Client: The target is a cytosolic fatty-acid binding proteins domain-containing protein from Cyclophyllidea.

Target sequence: MDGFLGTWKMVSSEGFDQVMIRLGVDYLTRKTGNAIKPVIKIERHPDLPDTFTLQTINTFRSTLVQFKLGEPFLETTVDGRKVKTVITLEKSEHGGSWILRQCQVGDKVADIERRLVGSNEMHVVRSQ

Starting minibinder: SYESLYNDPVGAALANPLELYVKKYKMSDEEREEFMERAAEAMEEYMRKAGGKGKPRVTLRRKN

Predicted structure:
Amino acid sequence: MDGFLGTWKMVSSEGFDQVMIRLGVDYLTRKTGNAIKPVIKIERHPDLPDTFTLQTINTFRSTLVQFKLGEPFLETTVDGRKVKTVITLEKSEHGGSWILRQCQVGDKVADIERRLVGSNEMHVVRSQ
Amino acid sequence: SYESLYNDPVGAALANPLELYVKKYKMSDEEREEFMERAAEAMEEYMRKAGGKGKPRVTLRRKN
Repeated sequence: MDGFLGTWKMVSSEGFDQVMIRLGVDYLTRKTGNAIKPVIKIERHPDLPDTFTLQTINTFRSTLVQFKLGEPFLETTVDGRKVKTVITLEKSEHGGSWILRQCQVGDKVADIERRLVGSNEMHVVRSQ
Repeated sequence: SYESLYNDPVGAALANPLELYVKKYKMSDEEREEFMERAAEAMEEYMRKAGGKGKPRVTLRRKN
């Protein structure tokens, strides 16, 4: 977990324009929206043992979740519904690097993988 | 459901331009909900067809 702790700023995003174009979102709106860079904070809980917080600070909506690795918890969606989430720390098969994986199960499954590149960069891919 | 987009950085990156679009066209609450659901479905379809290199991704850099 230590390598994932800290405050992180989004510096680039990829793979969204094709979806937005299909939805009819104009170029200026895409450029303006893509310039908004969320901040992510991953921290140890100050009081609870083995507990972490994951905070996404964003212009339109910020979120905060509290979790223990490997332990399911419920996240509240914007409409008040609950999704079951598990966050795990896994070792990559090919390089000994660590993956912070988040799996959310509601009506649909979402799988988010976080990988460190060096000490100062994190790559996040949504695989589902 | 589109609501899960706000809980991770990849979803947040998609949600930002979508919310600006909603504001630009002054969508009603019902219109916004329908549009956001269509957007979530379109993303799911895109992710289902995309290979590893085509999947949505973001790069974060540590703040000092």

Consultant: Every structure here, and every verdict on binding, is computed rather than measured.

Client: Do the binder edits Y21F and R62E weaken or strengthen binding?

Consultant: Neither; predicted binding is steady, so the starting design remains the template. Both edits remove hydrogen bonds to the target's backbone. However, F21 still rests against target V25 and T29, and E62 keeps its backbone pairing with target N120, which may be enough.

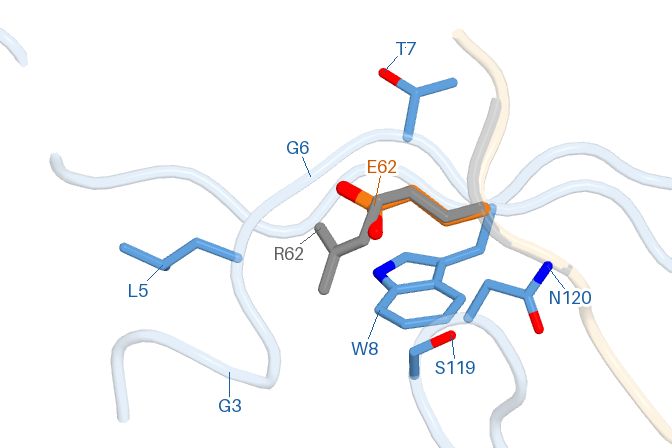
R62E near target G3, L5, W8 and N120, with the old side chain gray, the new one orange and target residues blue. These views use one predicted model apiece and draw its polar contacts as dashes; the text counts only contacts that most of the models share.

Client: How do M43L and T59S affect affinity?

Consultant: No discernible effect is predicted, and the template stays. L43 loses contact with target F16, and S59 no longer packs against target V11, E121 and H123. Its backbone bonds to target V11 and S12 survive and perhaps matter more.

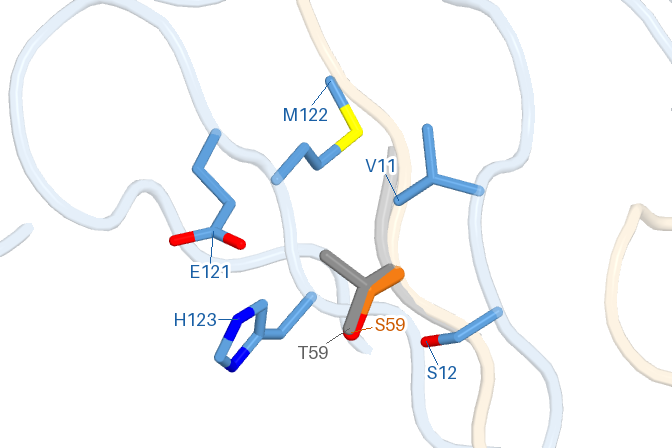
T59S beside target V11, S12, E121 and H123.

Client: Do E3L, L18N and K23Y damage binding?

Consultant: They do; predicted binding suffers badly. In the template, E3 meets target V78 and D79, K23 meets target F60, and L18 grazes target M20, L23 and V25. Polar asparagine may suit that greasy patch poorly, but the variant cannot be placed reliably, so the cause is unclear.

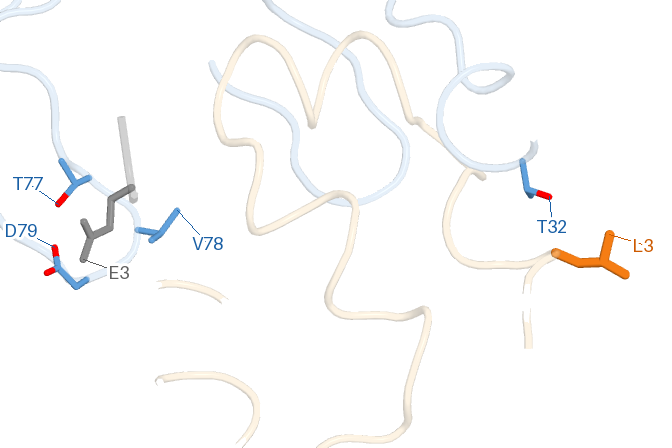
E3L near target V78 and D79, with the variant overlaid on the template's pose.

Client: With L18K, E44D and M47F, how does the binder compare with the template?

Consultant: It is predicted to bind worse. The edits put a charge beside that same patch, shorten the acid that pairs with target K108, and set a ring where methionine touched target R126 and Q128. The pose is too uncertain to single out a cause.

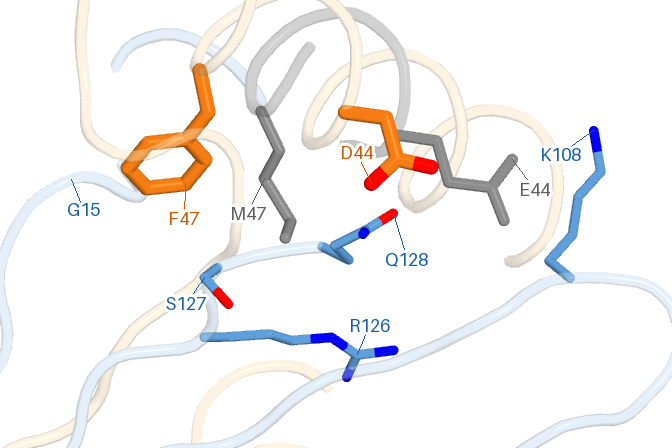
M47F and E44D near target K108, R126 and Q128, with the variant overlaid on the template's pose.

Client: Do E3Q, N7D and A42V weaken or strengthen binding?

Consultant: They strengthen predicted binding, and this variant becomes the template. V42 nestles against target V19, R22 and L23, where alanine hardly reached. Q3 removes a negative charge beside target D79, while D7 loses contact with target E75. Fuller packing and less repulsion could both contribute.

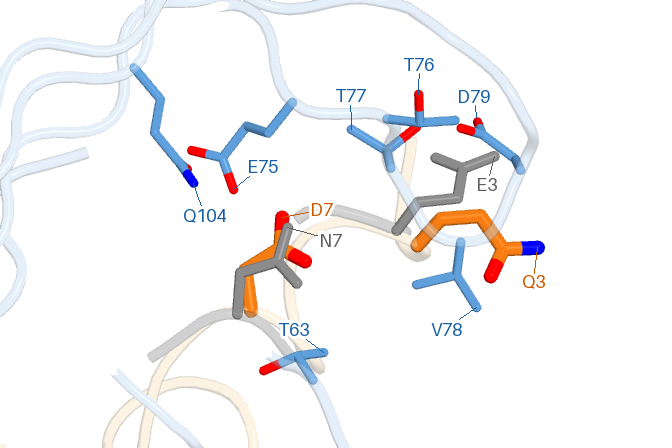
N7D and E3Q near target E75, V78 and D79.

Client: What do K55P and K63R do to affinity?

Consultant: Predicted affinity decreases. K55 only brushed the target, P55 makes no lasting contact, and R63 keeps lysine's contacts with target T7 and K9. Binder P56 leaves target G15, but the contacts offer little explanation.

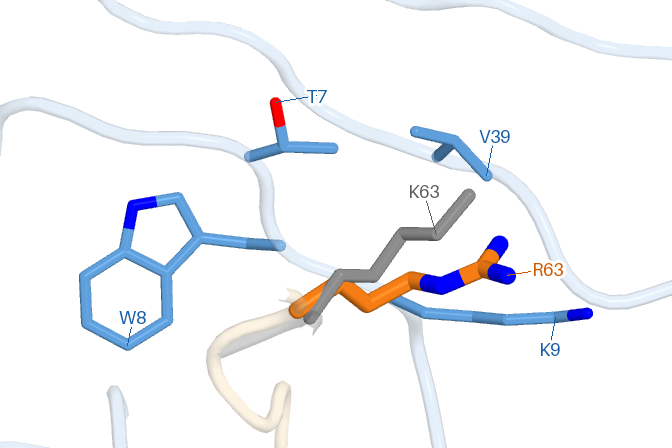
K63R beside target T7, W8 and K9.

Client: Is binding harmed by S1E, Y6F and K63Y?

Consultant: It is; modelled binding suffers. E1 brings a negative charge near target D107, F6 trades target R61 for V78, and Y63 adds contact with target W8. Repulsion or the missing hydroxyl at position 6 might be responsible.

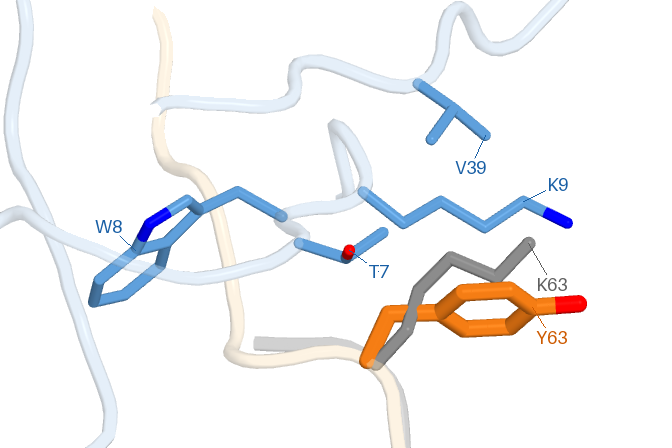
K63Y beside target T7, W8 and K9.

Client: After S4P and A12L, how does binding compare?

Consultant: It is predicted to be comparable, so the template stays. The larger L12 reaches target P38, T56 and N58, while P4 gives up serine's hydrogen bond to target R126. Gain and loss may cancel.

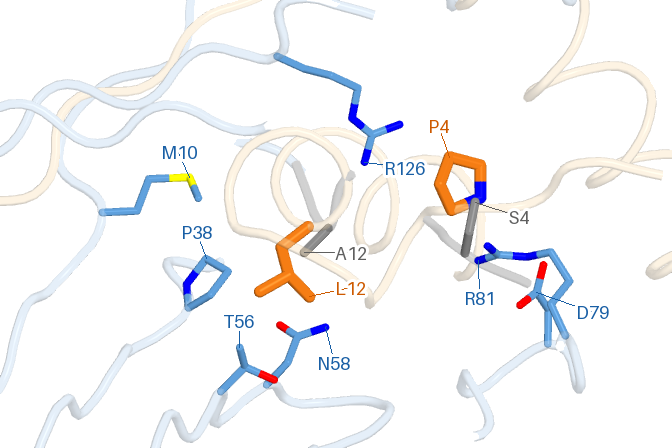
A12L and S4P near target P38, T56, N58 and R126.

Client: Do F35R, E44L and E45G weaken or strengthen binding?

Consultant: They weaken predicted binding greatly. F35 leaned on target L23, while E44 and E45 formed salt bridges with target K108 and R22. None of the replacements holds a contact, suggesting that this helix depends on some combination of hydrophobic packing and paired charges.

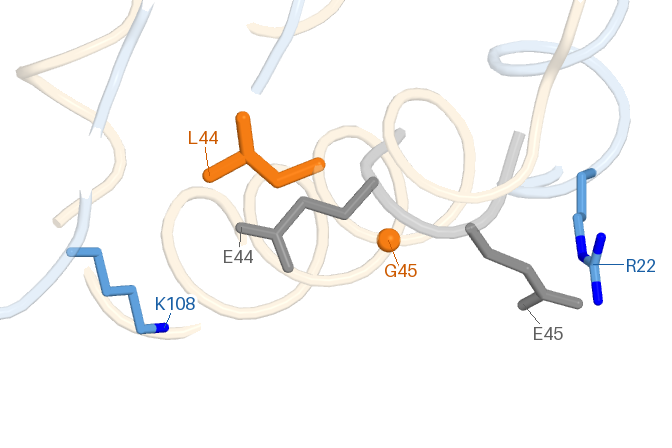
E44L and E45G near target K108 and R22.

Client: How does affinity respond to R38K, R57G and R61L?

Consultant: Computed affinity falls sharply. K38 still touches target L23, but G57 loses both backbone pairing and a salt bridge with target E14. L61 abandons target E121 for the pocket around target W8, M10 and I40, where binder L60 sat. The strand appears to slip out of register, perhaps encouraged by flexible glycine and a competing leucine.

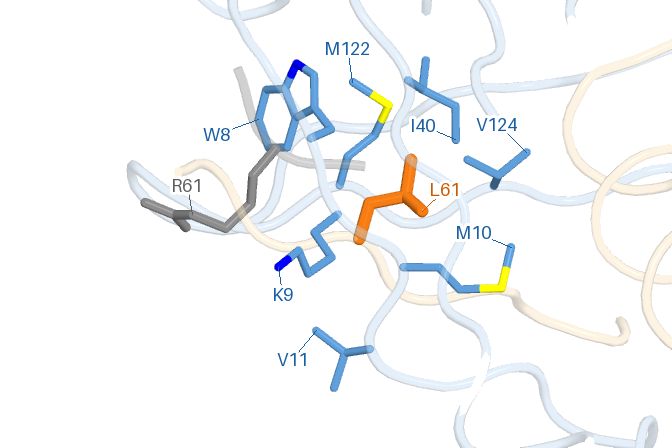
R61L among target W8, M10, I40 and V124, with the old binder overlaid on the new pose.

Client: Do N16L and E19K damage binding?

Consultant: They do; binding is expected to suffer. L16 adds contact with target P38 but cannot make asparagine's hydrogen bond to target N58. K19 leaves target F60 and puts a positive charge near target R61. Either could be costly.

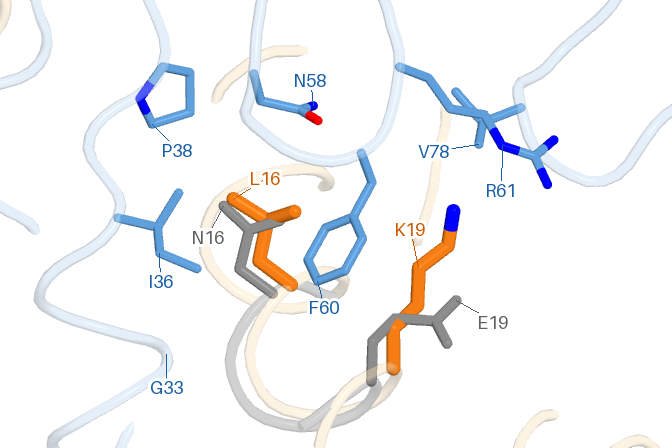
N16L and E19K near target N58, F60 and R61.

Client: How does a variant with E19W, Y46M and T59H compare with the template?

Consultant: It binds worse in the prediction. W19 touches target F60 as glutamate did, M46 loses target R22, and H59 keeps its hydrogen bonds but stops packing against target V11 and E121. Thinner packing is a plausible cause.

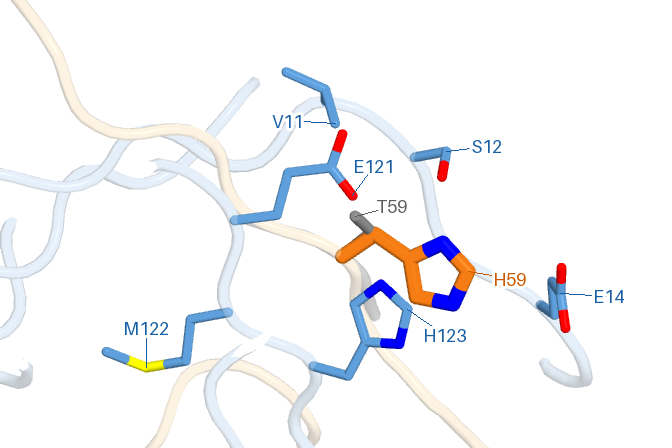
T59H beside target V11, S12, E121 and H123.

Client: Do Q3E and L20Y weaken or strengthen binding?

Consultant: They weaken modelled binding, although E3 gains a salt bridge with target R61. Y20 shifts from target F60 toward T29 and G33, and neighbouring binder Y21 loses its hold on target G24. The bulkier ring may unsettle this helix.

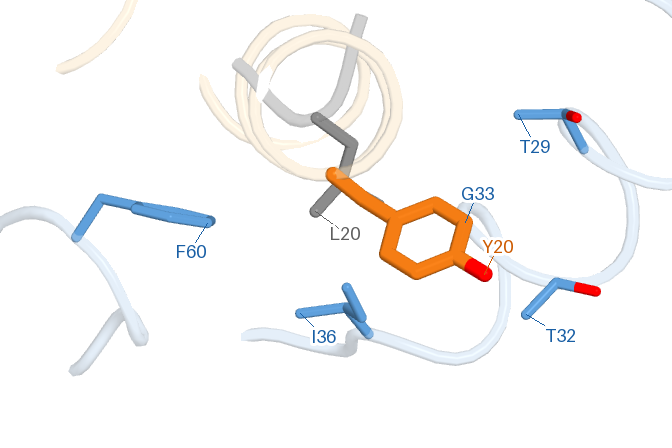
L20Y among target T29, T32, G33, I36 and F60.

Client: What is the effect of M47Q and R61H on affinity?

Consultant: Predicted affinity increases, making this the template. Q47 keeps target R126 but loses S127 and Q128. H61 retains backbone pairing with target K9 and replaces the salt bridge to target E121 with a hydrogen bond and packing. These contacts don't clearly explain the gain.

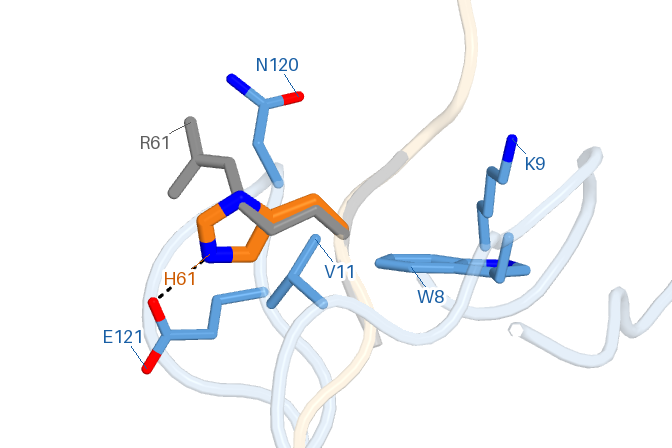
R61H beside target K9, V11 and E121.

Client: Do Q3V, Y6F, F35M and L60I hurt binding?

Consultant: They do; predicted binding drops. V3 loses target V78 and D79, though F6 picks up V78. M35 loses target L23, and I60 stays in its pocket without reaching target V124. The lost packing may matter, but no edit is isolated.

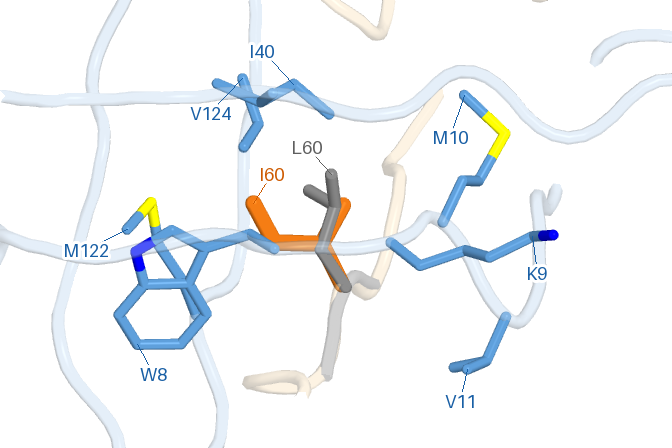
L60I among target W8, M10, I40, M122 and V124.

Client: Following P17I, K55A, R57S and H61R, how does the binder compare?

Consultant: It is predicted to bind better and becomes the template. I17 meets target F16 and T32 instead of M20 and G33, while A55 remains peripheral. S57 keeps backbone pairing with target E14, exchanging a salt bridge for hydrogen bonds to target E14 and H123. Binder R61 restores the salt bridge with target E121. Any of these may contribute.

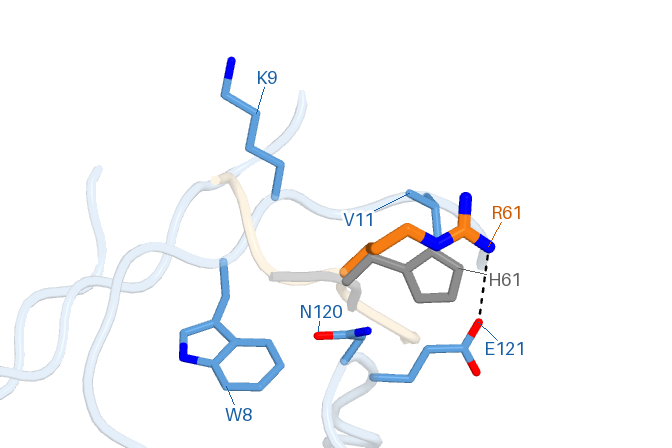
H61R beside target K9, V11 and E121.

Client: Which design is best overall?

Consultant: That last variant, whose interface is confidently modelled and whose predicted binding is far better than the starting design's. It carries E3Q, N7D, P17I, A42V, M47Q, K55A and R57S, with position 61 back to arginine.

Final sequence: SYQSLYDDPVGAALANILELYVKKYKMSDEEREEFMERAAEVMEEYQRKAGGKGAPSVTLRRKN

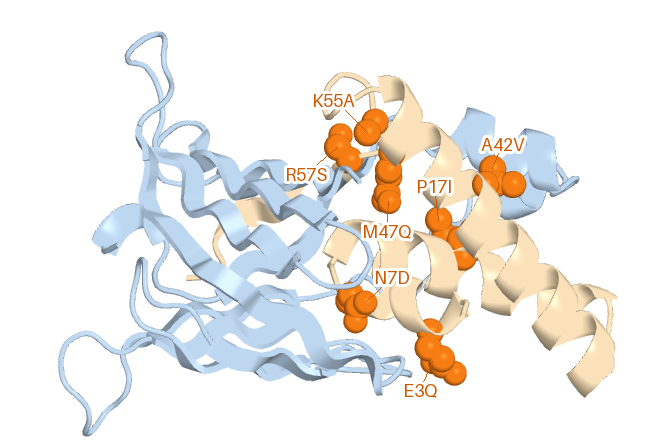
The final complex, with the target pale blue, the binder pale orange and side chains that differ from the start as orange spheres.

Client: What does this target want from a binder?

Consultant: The predictions favor a binder strand, positions 57 to 62, paired backbone to backbone with the target, with V58 and L60 against the hydrophobic surface around target M10 and V124. Position 57 suits serine or arginine facing target E14, and 61 suits arginine or histidine facing target E121.

On the binder's helices, the favored designs have hydrophobic side chains at 17, 18, 35 and 42, covering target F16, V19, M20 and L23. They also keep asparagine at 16 for target N58, glutamates at 44 and 45 for target K108 and R22, and neutral glutamine at 3 beside target D79.

The predictions argue against polar residues at binder position 18, extra bulk at 20, like charges near target R61 or D107, and combining glycine at 57 with leucine at 61. Because every variant combines edits, each single-position preference remains an inference.